The residue that stands out at this site is an isoleucine on a strand near the target's C-terminus, where side chains from two different loops of the starting nanobody meet. The target is UPF0102 protein UZ11_BCD004000653 from Bacteroidota, possibly just one domain of it.

Target sequence: MKSNRLIGEKGESIACQYLIEHGYTLLERNWTVGHKEIDIICKDDDLYVFVEVKTRKVLKQGLPEESISEQKIKSVTDAALIFLEDKKYKDIRFDVISIILKNESQFELLHIKDAFY

Starting nanobody (VHH): QVQLQESGGGLVQAGGSLRLSCAASGGTFSIVATGWFRQAPGKEREFVAASVSVINYTYYADSVRGRFTISRDNAKNTVYLEMNSLKPEDTAVYYCAATNLFTITLSDQSSYNFWGQGTQVTVSS

Structure prediction before any mutation:
């Protein structure tokens, strides 16, 4: 519970730093509308990108399973449309960033562009 | 170097099923995703399905969603494509593809840097 929230916050920080280093402009983190939340909202040039961050920690018995539900996908896509109501845009993209925490200083990151719609 | 070998293709009647296999060898620990693409005669190669090895995530082209299932056996370094309710328009050469890149688009063939030779699937009416 507390440890899961802290793991998630660490993963989101790693993802934000990764996106900044790769030329993205960070707009929002943990943006909320109603009961819906988007982990990261950023831009790749003029393209709005909505990012779901999945963070896991390596355990002695292996890596826990991780997935993204259809319910979560709909929640994120609905929230994105609300965020965009007062903005001009041509196109949007939904990405997943998967982060595996190895220890205090080591992690593995996978960026899946255009992961869902 | 990673090598991919497809198997399981063949001739099947419409409404039938086939299971394709993609066996990987040579440095397979670096593979982060495996996908299936297909190419019908006279058409461009198109995305079918992908499985991400580091998370339990699968992605399907709209044309096959609900009919095809991608799965993975990590012990055998093998990815499967179960194809059900086959239609004549599913006729194509099916290619297995894999990637060790850390920034990928699952449906984009340019994200995949290892490719199999392909296996023919023919669906007759």
């Amino acid at each position: 519970m507390k440890s899961n929230r802290l793991i998630g916050e660490k993963g989101e920080s790693i993802a934000c730093q990764y996106l900044i280093e790769h030329g993205y402009t960070l707009l929002e983190r943990n943006w909320t509308v109603g009961h819906k939340e988007i982990d990261i909202i950023c831009k790749d040039d003029d393209l709005y990108v909505f990012v779901e961050v999945k963070t896991r920690k390596v355990l002695k018995q292996g890596l826990p399973e991780e997935s993204i539900s259809e319910q979560k996908i709909k929640s994120v896509t609905d929230a994105a449309l609300i965020f965009l109501e007062d903005k001009k845009y041509k196109d949007i993209r939904f990405d997943v960033i998967s982060i595996i925490l190895k220890n205090e200083s080591q992690f593995e990151l996978l960026h899946i562009k255009d992961a869902f719609y | 170097q990673v090598q991919l070998q497809e198997s399981g293709g063949g001739l099947v009647q419409a409404g039938g099923s086939l299971r394709l296999s993609c066996a990987a060898s040579g440095g397979t620990f670096s593979i982060v995703a495996t996908g299936w693409f297909r190419q019908a005669p006279g058409k461009e190669r198109e995305f079918v399905a992908a499985s991400v090895s580091v998370i339990n995530y699968t992605y399907y082209a709209d044309s096959v969603r609900g009919r095809f299932t991608i799965s993975r056996d990590n012990a055998k370094n093998t990815v499967y494509l179960e194809m059900n309710s086959l239609k004549p328009e599913d006729t194509a050469v099916y290619y297995c593809a894999a990637t060790n890149l850390f920034t990928i688009t699952l449906s984009d063939q340019s994200s995949y840097n290892f490719w199999g030779q392909g296996t023919q699937v023919t669906v007759s009416s």

Numbering runs sequentially along each chain and follows no antibody scheme. All structures and binding effects here are computed, and only experiments could confirm them.

That isoleucine is the target's Ile112, contacted by the binder's Val52 in CDR2 and Ile104 and Leu106 in CDR3. CDR3 also makes backbone hydrogen bonds with the target's His111 and Lys113, while CDR2 hydrogen-bonds to its Arg56, Glu66 and Ala115. Each variant is built on the current lead and compared with it, beginning with the starting design.

## Variant 1: positions 55 and 57

Ile55Val/Tyr57Phe, both in CDR2, is predicted to weaken binding, and is dropped. In the lead, Ile55 rests against the target's Arg56, while Tyr57 lies against its Ile68 and hydrogen-bonds to the backbone of its Ala115. Valine is one carbon shorter and phenylalanine lacks the hydroxyl, so either could remove something useful. The variant has no reliable modelled placement to tell them apart.

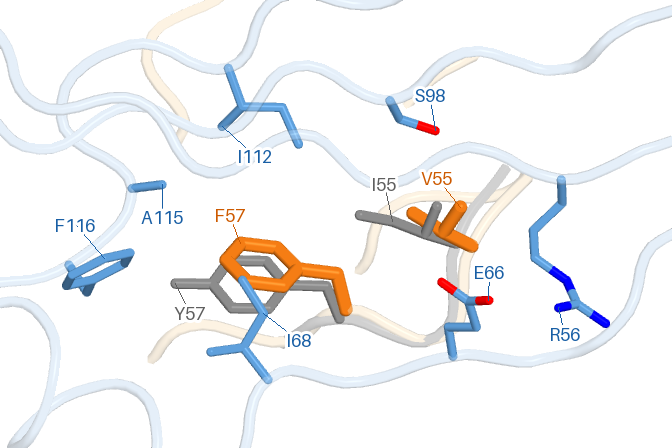
Tyr57Phe and Ile55Val near the target's Arg56, Ile68 and Ala115, with old side chains in gray, new ones in orange and target residues in blue. Only one of the repeated predictions is pictured each time, with dashes for its possible hydrogen bonds; the discussion ignores those that don't recur across predictions.

## Variant 2: positions 34, 53, 100 and 109

Thr34Met/Ser53Gly/Asn100Arg/Gln109Glu is predicted to bind worse, so the lead is unchanged. These positions span all three CDRs, and none has a consistent contact with the target. Lost contacts therefore don't explain the result, and the new complex is too uncertain to read. One possibility is that some of these residues support the shape of the loops.

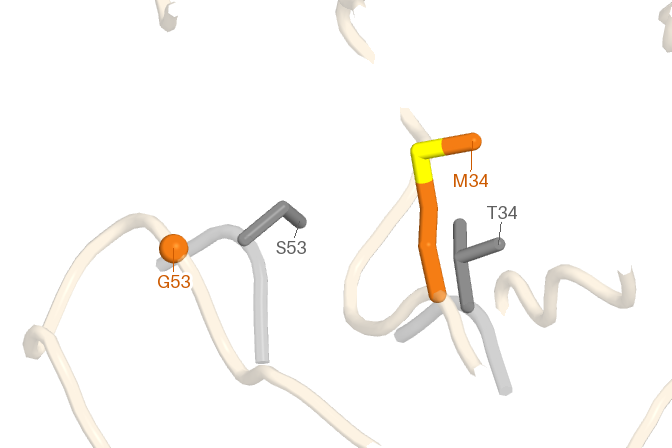
Ser53Gly and Thr34Met, with no target residue close enough to be drawn.

## Variant 3: positions 59, 103, 104 and 106

Tyr59Lys/Thr103Arg/Ile104Val/Leu106Ser is predicted to be harmful, and none of it is kept. Tyr59 in CDR2 only grazes the target, but the CDR3 positions are central. Thr103 hydrogen-bonds to the target's Tyr18 and leans on its His111 and Lys113, Ile104 covers its Leu110 and Ile112, and Leu106 also meets Ile112.

The mutations shrink two hydrophobic side chains and put a positive charge near the target's Lys113. Any of that could hurt, but with no dependable pose the blame can't be assigned.

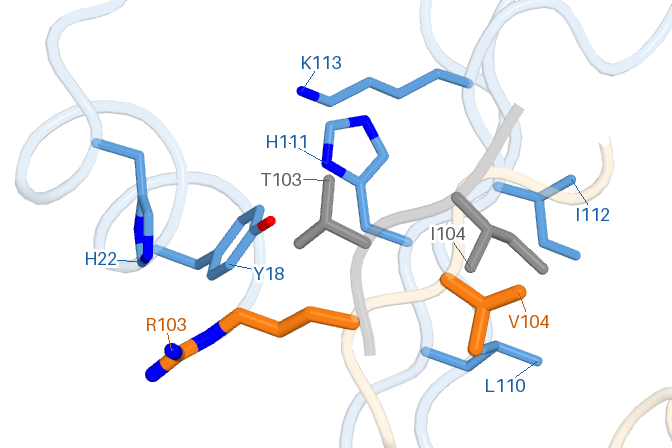
Ile104Val and Thr103Arg beside the target's Tyr18, Leu110, His111, Ile112 and Lys113.

## Variant 4: position 106

Leu106Glu is predicted to weaken binding sharply, and leucine stays. This CDR3 side chain sits against the target's Ile112, and with glutamate the model no longer settles on a binding mode. A likely reason is that a carboxylate is costly to strip of water and gains nothing from a hydrocarbon neighbor. The target's nearby Asp114 may repel it too.

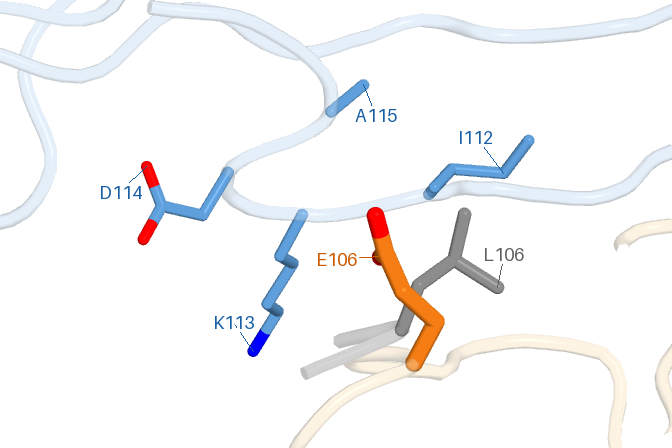
Leu106Glu next to the target's Ile112, Lys113, Asp114 and Ala115.

## Variant 5: position 102

Phe102Arg is predicted to strengthen binding greatly, and it becomes the current lead. Before and after, this CDR3 residue makes a backbone-to-backbone hydrogen bond with the target's His111, so the contacts don't explain the gain. Arginine may suit the surroundings because the target's Glu108 is close, though no salt bridge appears. It may also tolerate exposure to water better than a ring does.

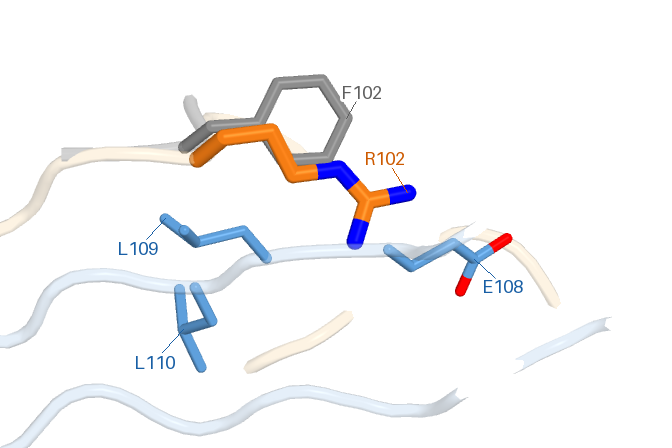
Phe102Arg near the target's Glu108, Leu109 and Leu110.

## Variant 6: positions 32, 52, 59 and 102

Val32Ala/Val52His/Tyr59Phe/Arg102Trp is predicted to bind far worse, and is discarded. In the lead, Val32 in CDR1 contacts the target's Leu110, Val52 its Ile112 and Tyr59 its Tyr117. Alanine offers less surface, histidine brings a bulky polar ring to a hydrophobic spot, and tryptophan makes position 102 aromatic again. These are only candidate causes, since the changes come together and the resulting pose is unreliable.

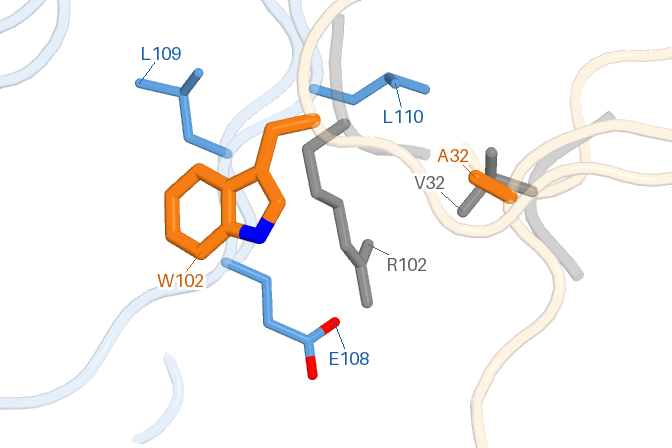
Arg102Trp and Val32Ala by the target's Glu108, Leu109 and Leu110.

## Variant 7: position 55

Ile55Lys is predicted to be very harmful, so it goes no further. In the current lead, Ile55 makes only glancing contact with the target's Glu66, Ser67, Ile68, Val96, Ser98 and Ile112. With lysine, no convincing complex emerges. The spot is partly hydrophobic and lies near the target's Lys54 and Arg56, so another positive charge is probably a poor fit despite the neighboring Glu66.

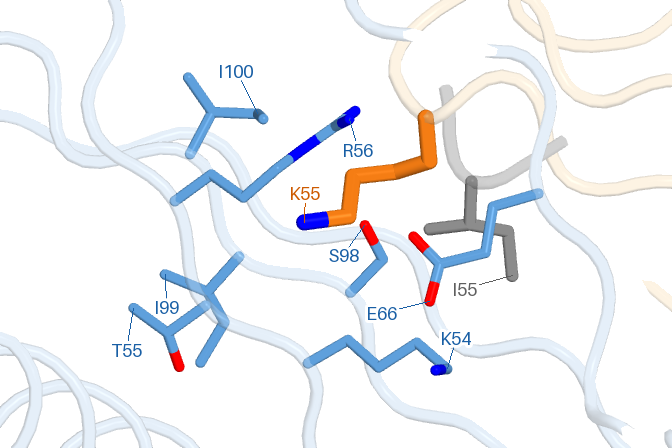
Ile55Lys among the target's Lys54, Arg56, Glu66, Ser98 and Ile100.

## Variant 8: positions 105 and 106

With Thr105Val/Leu106Phe in CDR3, binding is predicted to weaken substantially, and the lead stands. Thr105 only brushes the target's Lys113 and Asp114, whereas valine sits firmly against Lys113. Phenylalanine at 106 still meets the target's Ile112, as leucine does.

The contacts look no poorer, so they don't account for the loss. The ring may fit less comfortably, or threonine's hydroxyl may be preferable beside two charged residues.

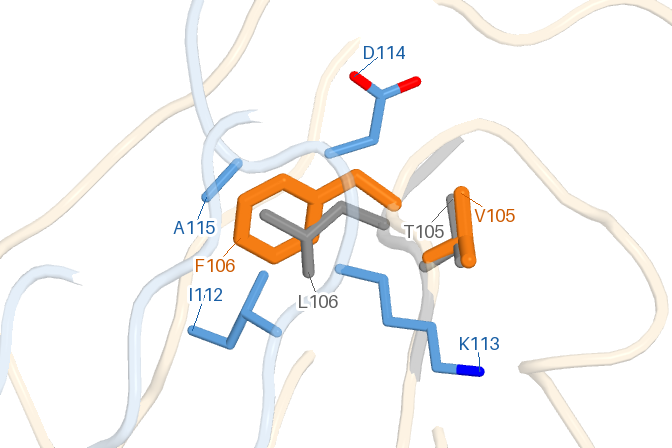
Leu106Phe and Thr105Val along the target's Ile112, Lys113, Asp114 and Ala115.

## Variant 9: positions 53, 55, 59 and 101

Ser53Asn/Ile55Val/Tyr59Phe/Leu101Ile is predicted to bind much worse, and is set aside. Position 53 has no regular target contact either way, and position 101 in CDR3 still just skims the target's Leu110. Val55 lightly touches the target's Arg56, Glu66 and Ser98, without reaching the hydrophobic residues that isoleucine does. Phe59 gives up the contact with the target's Tyr117 for faint ones with its Asp114 and Ala115. A looser CDR2 fit is plausible, though no mutation is isolated.

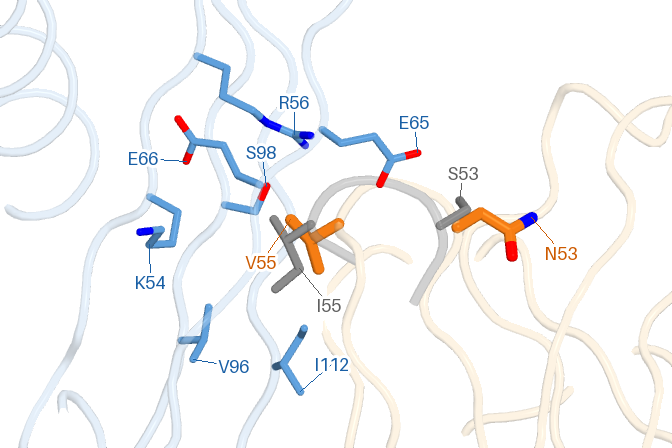
Ile55Val and Ser53Asn near the target's Arg56, Glu66, Val96, Ser98 and Ile112.

## Variant 10: position 55

Ile55Asn is predicted to weaken binding by a large margin, so isoleucine remains. Asparagine trades the spread of light contacts for one with the target's Glu65, and the binder's Val52 loses its contact with the target's Ile112. This suggests that a hydrophobic side chain at 55 helps seat CDR2 as a whole, which would fit the lysine result too.

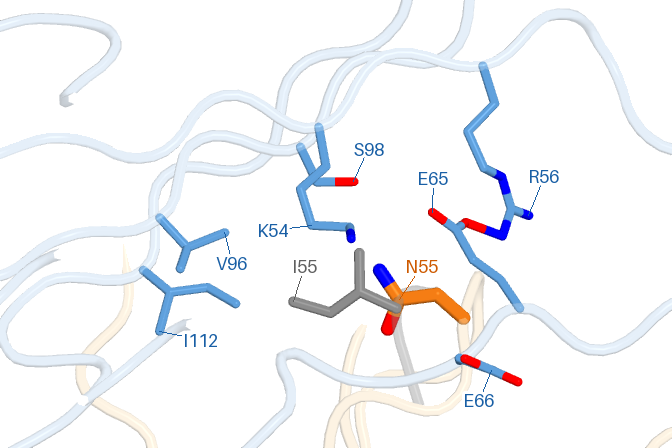
Ile55Asn with the target's Arg56, Glu65, Glu66, Val96 and Ile112.

## Variant 11: positions 102 and 103

Arg102Tyr/Thr103Ser is predicted to be strongly harmful, and neither mutation is retained. Tyr102 keeps the backbone bond to the target's His111 and adds contact with its Tyr18. Ser103, however, loses threonine's hydrogen bond to Tyr18 and only grazes His111 and Lys113. Elsewhere, the binder's Asp62 stops hydrogen-bonding to the target's Tyr117.

An aromatic at 102 partly reverses variant 5, but the weaker contacts at 103 could matter as well.

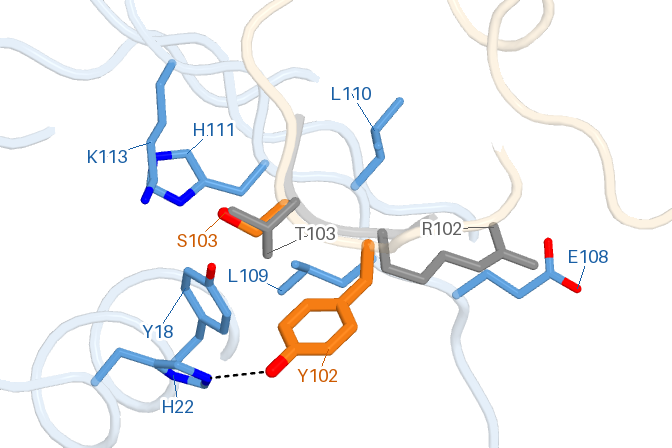
Arg102Tyr and Thr103Ser near the target's Tyr18, Glu108, His111 and Lys113.

## Variant 12: positions 32 and 103

Val32Thr/Thr103Glu is predicted to bind better, and both mutations join the current lead. Threonine is shaped much like valine and keeps the contact with the target's Leu110. Glu103 stays against the target's His111 and Lys113, giving up the hydrogen bond to its Tyr18 while forming a salt bridge with Lys113.

That charge pair is the likeliest source of the gain, although neither mutation is tested alone. The bond from the binder's Asp62 to the target's Tyr117 disappears here too, so it seems dispensable.

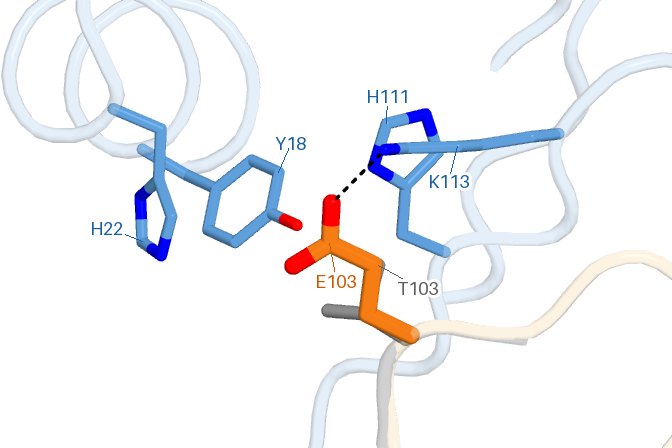
Thr103Glu beside the target's Tyr18, His22, His111 and Lys113.

## Variant 13: positions 29, 55, 107 and 111

Phe29Ser/Ile55Leu/Ser107Lys/Ser111Asp is predicted to be helpful, and all four are carried into the current lead. The binder's positions 29 (CDR1) and 111 (CDR3) make no lasting target contact before or after. Leu55 settles against the target's Glu66 and Ser98, which isoleucine only brushes. In CDR3, Lys107 forms a salt bridge with the target's Asp114, where serine has no stable partner. Closer packing and the new charge pair are both reasonable explanations, and their shares can't be separated.

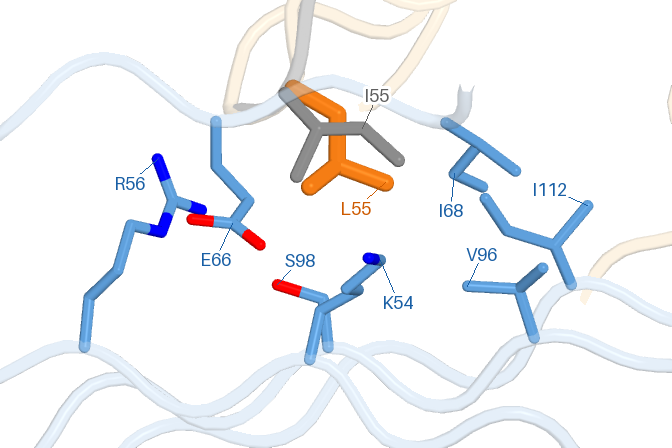
Ile55Leu among the target's Arg56, Glu66, Ile68, Val96, Ser98 and Ile112.

## Variant 14: position 104

Ile104Gln is predicted to weaken binding, and is not adopted. The backbone hydrogen bonds to the target's His111 and Lys113 survive, but the side chain's packing against its Leu110 and Ile112 is gone. A polar amide is presumably a poor cover for those two hydrophobic residues.

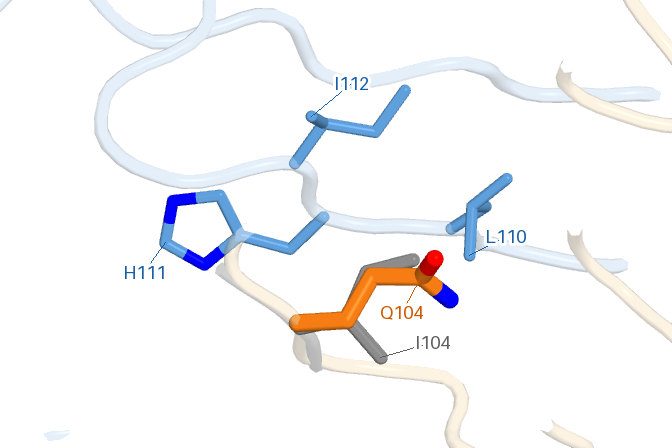
Ile104Gln by the target's Leu110, His111 and Ile112.

## Variant 15: position 104

Ile104Tyr is predicted to bind worse, which leaves isoleucine in place. Tyrosine keeps the backbone bonds and the contacts with the target's Leu110 and Ile112, so nothing obviously missing explains the loss. Taken with glutamine, it suggests that shape matters as well as hydrophobicity, with a compact branched side chain fitting better than a large flat ring.

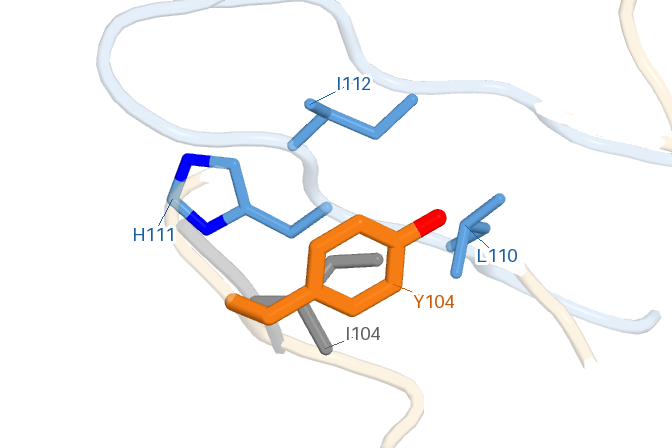
Ile104Tyr by the target's Leu110, His111 and Ile112.

## The resulting design

The best design overall is variant 13, carrying Phe29Ser/Val32Thr/Ile55Leu/Phe102Arg/Thr103Glu/Ser107Lys/Ser111Asp. It is predicted to bind far better than the starting nanobody, and its interface is modelled with confidence.

Final sequence: QVQLQESGGGLVQAGGSLRLSCAASGGTSSITATGWFRQAPGKEREFVAASVSVLNYTYYADSVRGRFTISRDNAKNTVYLEMNSLKPEDTAVYYCAATNLREITLKDQSDYNFWGQGTQVTVSS

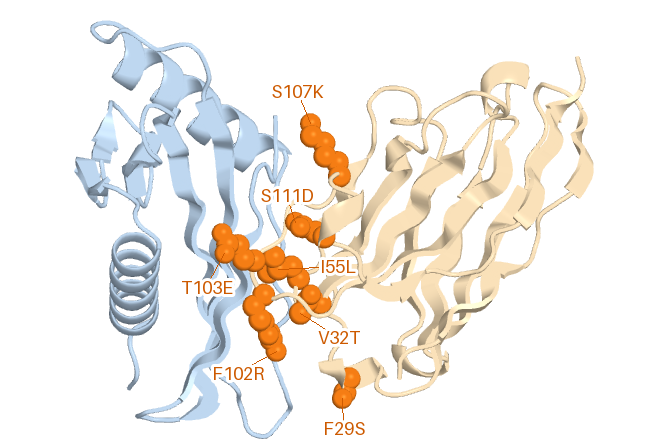
The whole final complex, with the target in pale blue, the binder in pale orange and the side chains that differ from the start as orange spheres.

## What this target wants

The predictions favor a CDR3 that pairs its backbone with the target's His111 and Lys113 through positions 102 and 104, and a snug hydrophobic cover over the target's Leu110 and Ile112. Ile104, Leu106 and Val52 supply that cover, with Thr32 at its edge.

Around this core they favor charged side chains. Arg102 is the only gain traced to a single mutation, while Glu103 and Lys107, which pair with the target's Lys113 and Asp114, each come with other changes. In CDR2, the favored design has an aliphatic leucine at 55 and retains the hydrogen bonds from Val54, Asn56 and Tyr57 to the target's Arg56, Glu66 and Ala115.

The predictions argue against lysine or asparagine at 55, glutamate at 106, glutamine or tyrosine at 104, and an aromatic in place of Arg102. Smaller side chains at 55, 103, 104 and 106 also look unpromising, though that evidence comes only from combined mutations.